# Side-chain replacements in a minibinder against FlgN

The target is the flagellar protein FlgN from Erythrobacteraceae.

Target sequence: MSGDNTLADSLRQMLAVLETERQALAALDVDALTLSTRDKDALCVVLGSQGGDGLDPECRTLVAAARQKNEVNRKVRNLLAANVTARLDALTASPGTYADPQAQRI

Starting binder sequence: SEEEAKKKVKEGKEKAKKIIEEKQEKFKKAGGDKGLMKRLNKFFYLILVSNAKNILLVYILYMLEKKLN

The predicted pose of the binder on its target:
């Protein structure tokens, strides 16, 4: 088992966690988002402590993919933040009045 | 820088906590249904925290890219 927890392994794990985050965001799944956030935290620590030992084409590809997936997720989170904020504000302004979810169209 | 990224994470968390607490107090004062509000607040909080932590991840990936070039 040579090459335990390599940079490439950590980057592949980050790609998987970023995909799980994207799916949790799409499903509005609080529990899945909580888990993926903790997994991202752990992998950030690992990636920050790992030095790149040399020029490795696979790791370059994996970093580029991780940057792309992370940017997609950021855009999705920004869109959802705006939508959820609007819904929270509507609920806070009229907590005793049931708002039709279809009328809120998010 | 990594220190700036960590500061922004801390600022984002504090902002998220204040926003959530304020909305919960207003909702509680008005006597509304806490179930839906609580779930949306938690989801919003997680989004804000994830956005703040994203700054650190972007920095880490940028530095790795520089090392691998």
């Amino acid at each position: 088992m040579s090459g335990d927890n390599t940079l490439a392994d950590s980057l592949r794990q980050m790609l998987a966690v970023l995909e799980t985050e994207r799916q949790a965001l799409a499903a509005l799944d609080v529990d899945a988002l909580t888990l993926s956030t903790r997994d991202k935290d752990a992998l950030c620590v690992v990636l920050g402590s790992q030095g790149g030992d040399g020029l490795d084409p696979e790791c370059r590809t994996l970093v580029a993919a991780a940057r792309q997936k992370n940017e997609v997720n950021r855009k999705v989170r920004n869109l959802l933040a705006a939508n959820v904020t609007a819904r929270l504000d509507a609920l806070t302004a009229s907590p005793g009045t049931y708002a039709d979810p279809q009328a809120q169209r998010i | 820088s990594e220190e700036e990224a960590k500061k922004k994470v801390k600022e984002g968390k504090e902002k998220a906590k204040k926003i959530i607490e304020e909305k919960q107090e207003k909702f509680k004062k008005a006597g509304g249904d806490k179930g839906l509000m609580k779930r949306l607040n938690k989801f919003f909080y997680l989004i804000l925290v994830s956005n703040a932590k994203n700054i650190l991840l972007v920095y880490i990936l940028y530095m790795l890219e520089k090392k691998l070039n």

Every structure described here is predicted, and every effect rests on a computed assessment of the interface rather than on a measurement.

1. With glycine in place of Leu46, the binder is predicted to hold the target less tightly than the starting design, which remains the current lead. Leu46, on the binder's second helix, rests against target Leu33 and Thr34, whereas glycine only grazes Leu33. The loss of this nonpolar cover probably explains the decline, and glycine's low helix propensity may add to it.

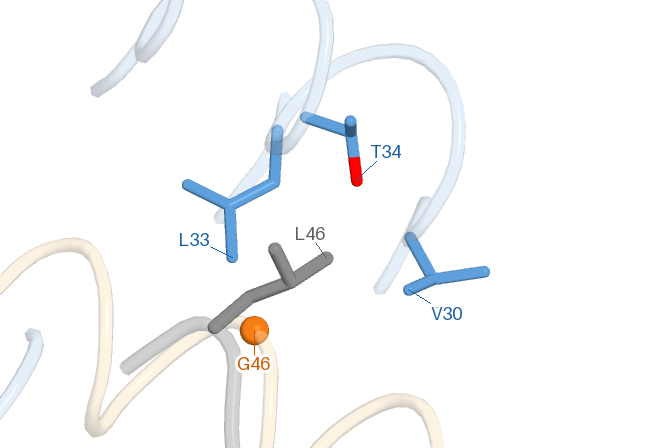
Glycine in place of Leu46 near target Val30, Leu33 and Thr34, with the old side chain gray, the new residue orange and target residues blue. These views use one predicted model apiece and draw its polar contacts as dashes; the discussion ignores those that don't recur across predictions.

2. Arginine in place of Asn51, on the second helix, is expected to leave complex formation essentially unaffected and is not kept. The asparagine forms hydrogen bonds to target Arg77 and Asn78. Arginine retains the bond to Asn78 and lies against Arg77, apparently an even exchange.

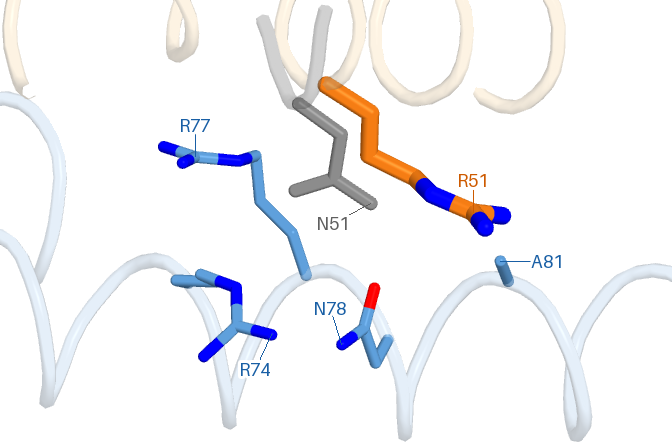
Arginine in place of Asn51, with target Arg74, Arg77, Asn78 and Ala81.

3. For predicted binding, isoleucine in place of Ser50 is highly beneficial, and the variant becomes the current lead. Midway along the second helix, serine packs only against target Arg77. Isoleucine keeps that contact and also reaches target Leu33 and Thr37, suggesting that a larger, nonpolar side chain fills space that serine leaves open.

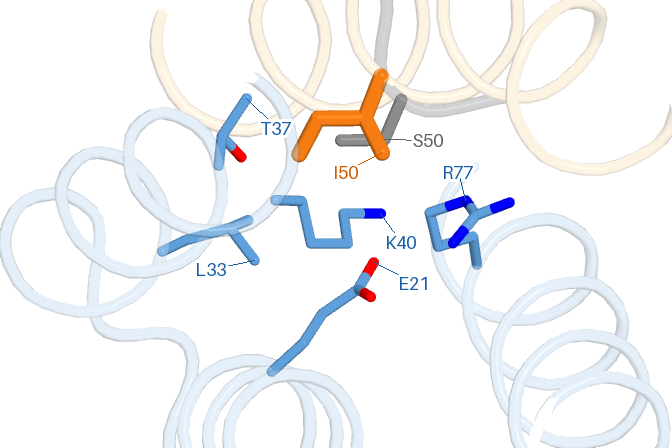
Isoleucine in place of Ser50, with target Glu21, Leu33, Thr37, Lys40 and Arg77.

4. The variant with leucine in place of Met37 and glutamine in place of Ile47 is predicted to bind about as tightly as the current lead, which stands. Both second-helix positions give up some packing. Met37 lies against target Leu91, while leucine only brushes target Leu88 and Thr92. Glutamine keeps target Arg77 and Ala81 but loses Leu80. The contacts do not show why these losses cost so little.

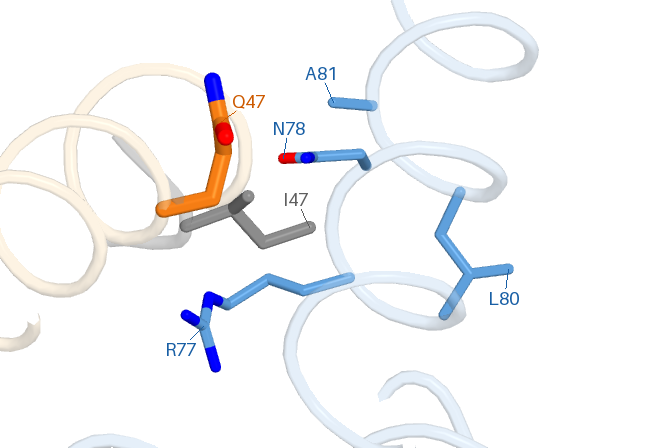
Glutamine in place of Ile47, with target Arg77, Asn78, Leu80 and Ala81.

5. Alanine in place of Val58 is expected to disfavor complex formation strongly and is set aside. Either residue makes only glancing contact with target Asn70, so direct packing does not explain the result. Farther along the second helix, binder Leu40, Phe43 and Phe44 lose contact with target Val84, Leu80 and Ala81, respectively, although binder Asn54 and Leu57 gain contacts. Valine may help determine how the helix sits.

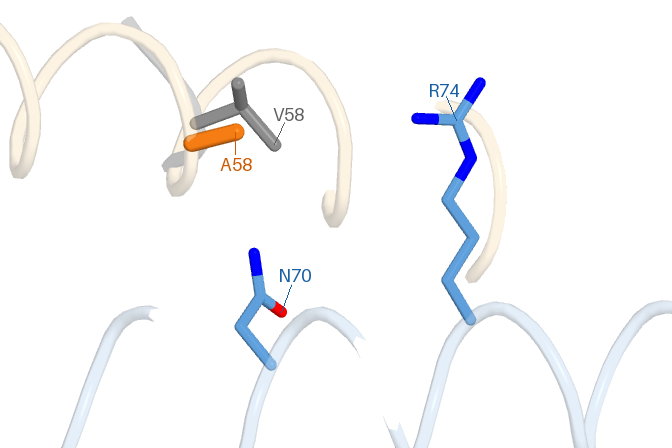
Alanine in place of Val58, with target Asn70 and Arg74.

6. As far as modelled binding goes, tryptophan in place of Leu61 is severely detrimental, and leucine stays. This residue, late in the second helix, meets target Ala66 and Arg67. Tryptophan also reaches target Leu11, Met14 and Leu47, but binder Leu57 loses its hold on target Met14 and Asn70. The bulky ring seems to win its contacts by displacing a well-seated neighbor.

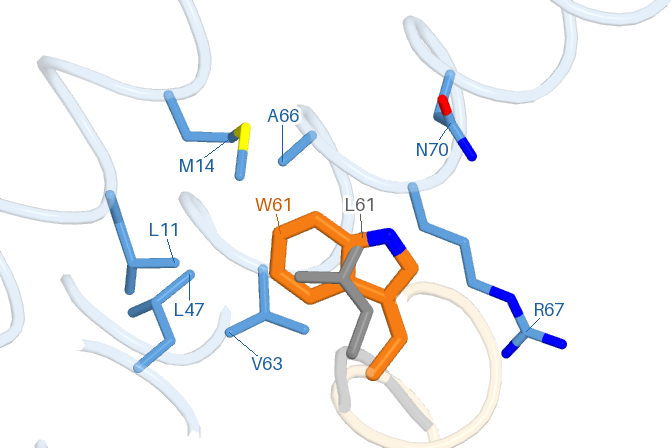
Tryptophan in place of Leu61, with target Leu11, Met14, Leu47, Ala66 and Arg67.

7. With tyrosine in place of Phe27, on the first helix, predicted binding is about as tight as that of the current lead, and the replacement is not adopted. Phenylalanine skims target Thr92, whereas tyrosine settles against both Leu88 and Thr92. Binder Lys26 gains a salt bridge to target Asp89, but binder Ala30 and Phe44 part from target Pro95 and Val84, so gains and losses may cancel.

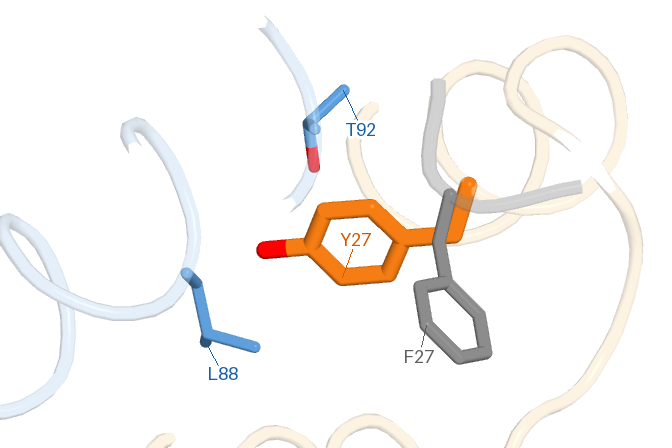
Tyrosine in place of Phe27, with target Leu88 and Thr92.

8. Together, isoleucine in place of Phe27 and leucine in place of Ile47 are expected to favor complex formation strongly, and both join Ile50 in the current lead. Position 27 trades a faint touch on target Thr92 for nonpolar packing against target Leu88. Binder Leu47 meets the same target residues as its predecessor, Arg77, Leu80 and Ala81, with a differently branched side chain. Better shape matching at either site could be responsible, but neither replacement is tested alone.

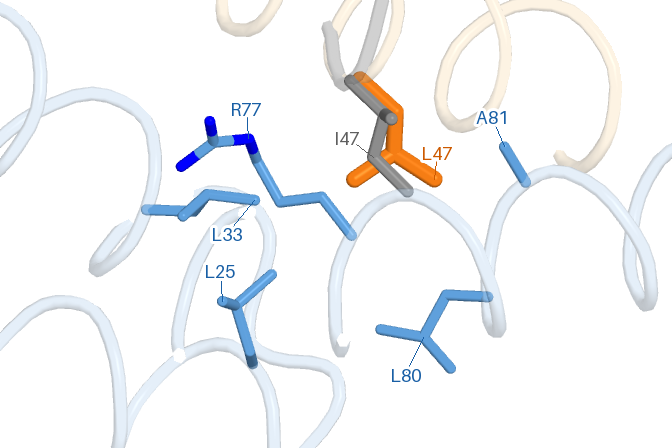
Leucine in place of Ile47, with target Leu25, Leu33, Arg77, Leu80 and Ala81.

9. In terms of computed binding, phenylalanine in place of Lys23 is highly detrimental and is not retained. From the first helix, lysine lies along target Leu88 and forms a salt bridge with target Asp89. Phenylalanine preserves the packing but cannot pair with the acid, and binder Lys26 and Ile27 lose target Thr92 and Leu88. The charge pair probably helps hold this helix against the target.

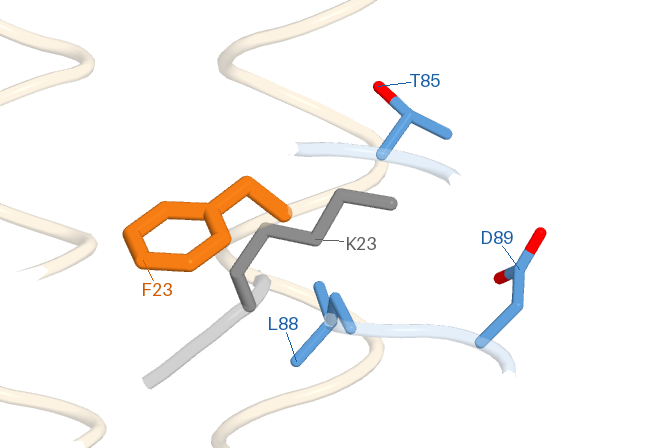
Phenylalanine in place of Lys23, with target Thr85, Leu88 and Asp89.

10. The variant with asparagine in place of Leu68 is predicted to bind far less tightly than the current lead and is dropped. Near the binder's C terminus, leucine packs against target Cys59 and Arg60 and makes a backbone hydrogen bond to the latter. Asparagine has only light contact with target Arg60 and the stretch from Gly52 to Leu55. A nonpolar side chain appears to anchor this end of the helix.

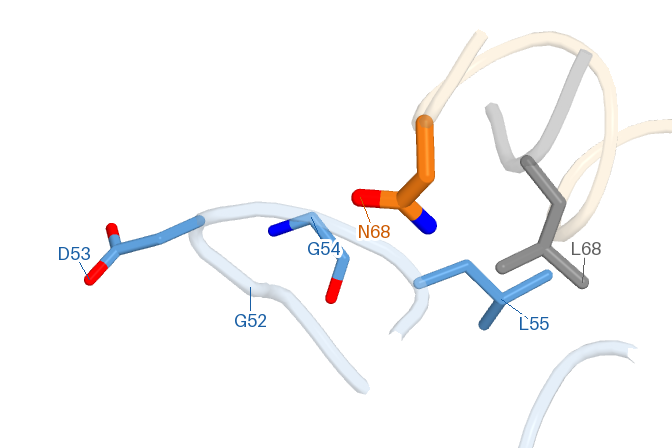
Asparagine in place of Leu68, with the old binder laid onto the new pose beside target Gly52, Asp53, Gly54 and Leu55.

11. Glycine in place of Leu46, combined with proline in place of Leu61, is expected to disfavor complex formation greatly, and neither is kept. In the current lead, Leu46 covers target Leu33, and Leu61 covers target Ala66 and Arg67. The variant cannot be placed reliably on the target, so its contacts are unknown. Glycine is already unfavorable alone in trial 1, and proline may compound the damage by interrupting the helix's backbone hydrogen bonds.

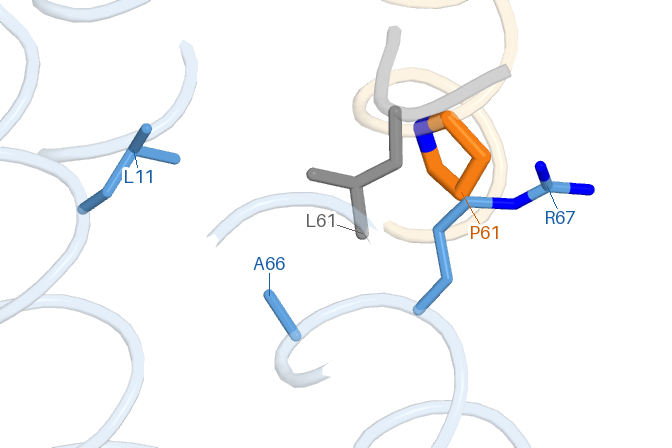
Proline in place of Leu61, with target Leu11, Ala66 and Arg67.

12. For predicted binding, tryptophan in place of Asn41 together with aspartate in place of Leu68 is very detrimental, and the current lead is unchanged. On the second helix, tryptophan meets target Leu88 as asparagine does, while binder Lys23 and Ile27 lose that residue. Aspartate gives up target Cys59 but gains a salt bridge to target Arg60 and a hydrogen bond to the backbone of target Leu55. Crowding around Leu88 is one possible cause and removal of the leucine, as in trial 10, is another.

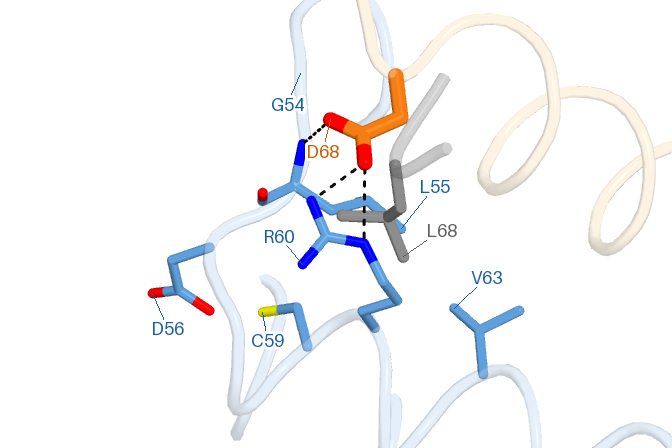
Aspartate in place of Leu68, with target Leu55, Cys59, Arg60 and Val63.

13. With asparagine in place of Lys26, the binder is modelled as binding about as tightly as the current lead, which keeps its lysine. Both side chains rest on target Thr92 from the first helix. This contact seems to need neither the length nor the charge of lysine, in contrast to the situation at binder Lys23.

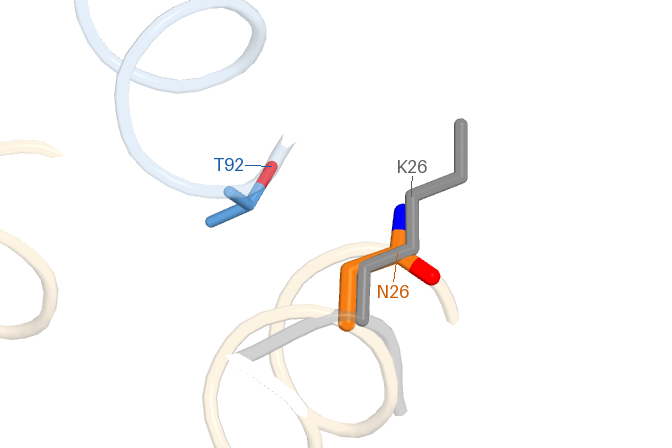
Asparagine in place of Lys26, with target Thr92.

14. Glutamine in place of Ile60 is predicted to have little effect on complex formation and is not carried forward. From the second helix, isoleucine contacts target Cys44, Leu47 and Gly48. Glutamine loses only Leu47, while binder Leu56 and Leu57 pick up target Cys44 and Lys40. These neighbors may compensate, allowing a polar residue at this position.

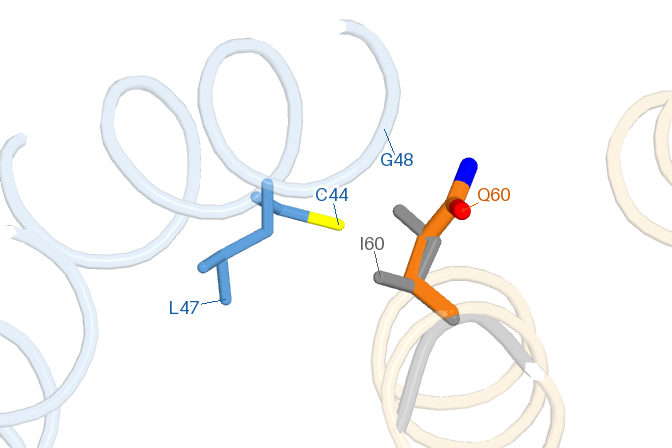
Glutamine in place of Ile60, with target Cys44, Leu47 and Gly48.

15. As far as computed binding goes, glutamate in place of Met37 is strongly detrimental, so methionine stays. Early in the second helix, it spans target Leu88 and Leu91. Glutamate keeps only Leu91, and binder Lys23 and Ile27 also come away from Leu88. Because leucine is tolerated here in trial 4 despite sparse contact, the likelier problem is a negative charge beside a nonpolar patch.

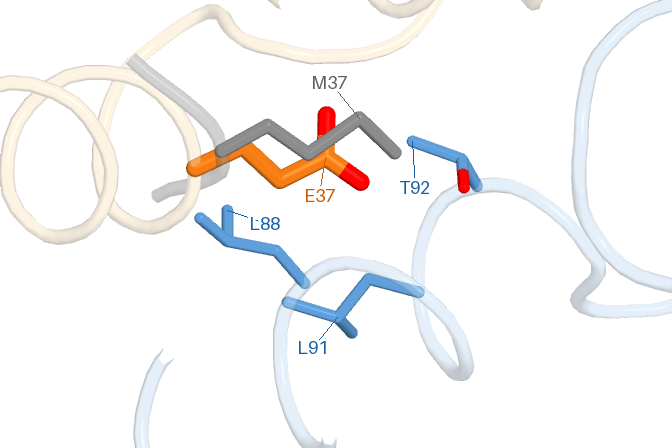
Glutamate in place of Met37, with target Leu88, Leu91 and Thr92.

16. The variant with histidine in place of Tyr62 and valine in place of Leu64 is predicted to bind about as well as the current lead and does not displace it. Both sites lie late in the second helix. Position 62 hardly reaches target Arg67 with either ring. Valine keeps target Leu7 and Val63 while losing target Leu47, which suggests, as does trial 14, that an individual contact with that leucine is dispensable.

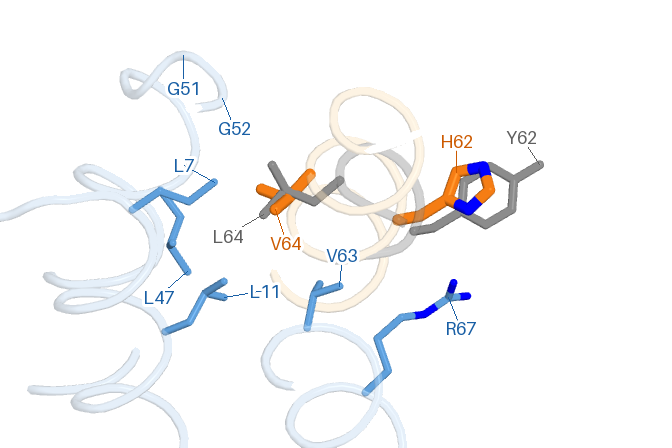
Valine in place of Leu64 and histidine in place of Tyr62, with target Leu7, Leu47, Val63 and Arg67.

17. Aspartate in place of Asn54, with histidine in place of Tyr59, is expected to leave complex formation much as it is, and neither second-helix replacement is adopted. Aspartate preserves the hydrogen bond to target Asn70 and adds salt bridges to target Arg74 and Arg77. Position 59 has no consistent target contact in either form. The new charge pairs may only repay the cost of removing water from the charged groups.

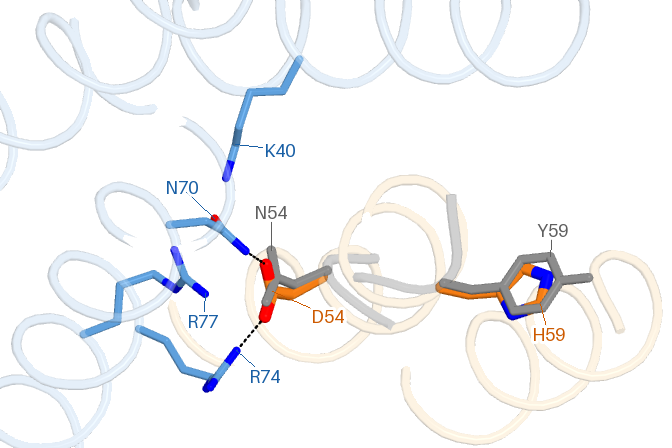
Aspartate in place of Asn54 and histidine in place of Tyr59, with target Lys40, Asn70, Arg74 and Arg77.

18. For modelled binding, isoleucine in place of Gly31 together with lysine in place of Leu61 is severely detrimental, and both are discarded. Gly31, in the binder's loop, lightly touches target Leu91 and Gly96, while Leu61 sits against target Ala66 and Arg67. The prediction gives no dependable arrangement for the variant. Lysine could be repelled by Arg67, or isoleucine could strain a turn suited to glycine, but the two effects cannot be separated.

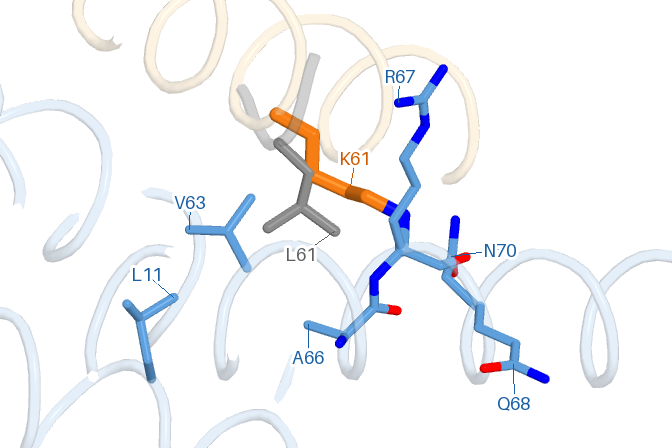
Lysine in place of Leu61, with target Leu11, Val63, Ala66 and Arg67.

19. With valine in place of Leu40 and aspartate in place of Glu65, the binder is predicted to bind far less tightly than the current lead, and neither is kept. Both replacements shorten second-helix side chains. Position 40 shifts from target Val84 and Arg87 to Leu88, and binder Leu36 and Met37 lose target Leu91. Aspartate retains the salt bridge to target Arg67 but not glutamate's packing against Val63 and Arg67. Reduced reach at either site may be responsible.

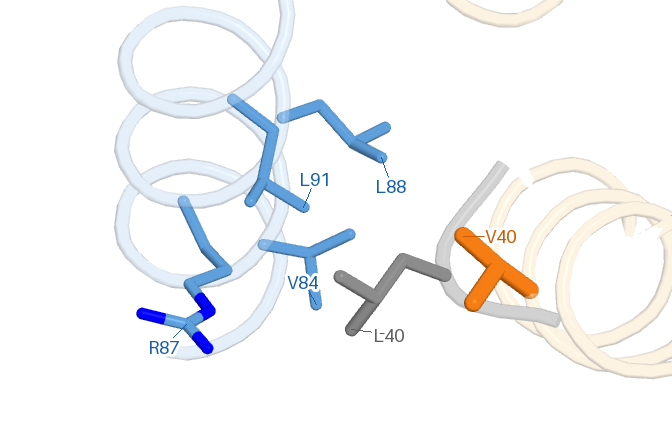
Valine in place of Leu40, with target Val84, Arg87, Leu88 and Leu91.

The best design overall is that of trial 8, with isoleucine in place of Phe27, leucine in place of Ile47 and isoleucine in place of Ser50. Its interface is modelled with confidence, and its predicted binding is far better than that of the starting design.

Final binder sequence: SEEEAKKKVKEGKEKAKKIIEEKQEKIKKAGGDKGLMKRLNKFFYLLLVINAKNILLVYILYMLEKKLN

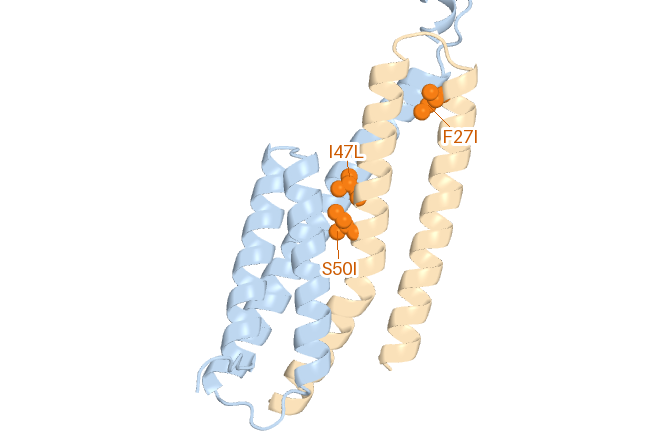
The whole final complex, with the target pale blue, the binder pale orange and the side chains that differ from the start as orange spheres.

The predictions favor a binder that lays a long, largely nonpolar helical face along FlgN. At its center, isoleucine at position 50 reaches target Leu33 and Thr37 and gives the only gain attributable to a single replacement. Leucine is preferred to glycine at position 46, and binder Ile27 and Leu47 are favored as a pair. At one end, target Leu88 and Leu91 suit an uncharged, nonpolar residue at position 37, with binder Lys23 nearby to pair with target Asp89. Toward the other end, the predictions favor leucines at binder positions 61 and 68, and valine at 58 despite its slight contact. Binder Phe43, Phe44 and Leu57 add packing, and Lys53 pairs with target Asp41, though none of these is varied.

Binder positions 26, 51 and 60 tolerate the replacements tried, as do 54, 59, 62 and 64 in paired trials, and added salt bridges or contacts do not necessarily improve predicted binding. The predictions argue against tryptophan at 61, a negative charge at 37, a short polar residue at 68 and loss of the charge at 23. On the less direct evidence of paired replacements, they also favor avoiding proline or lysine at 61 and preserving the reach of binder Leu40 and Glu65.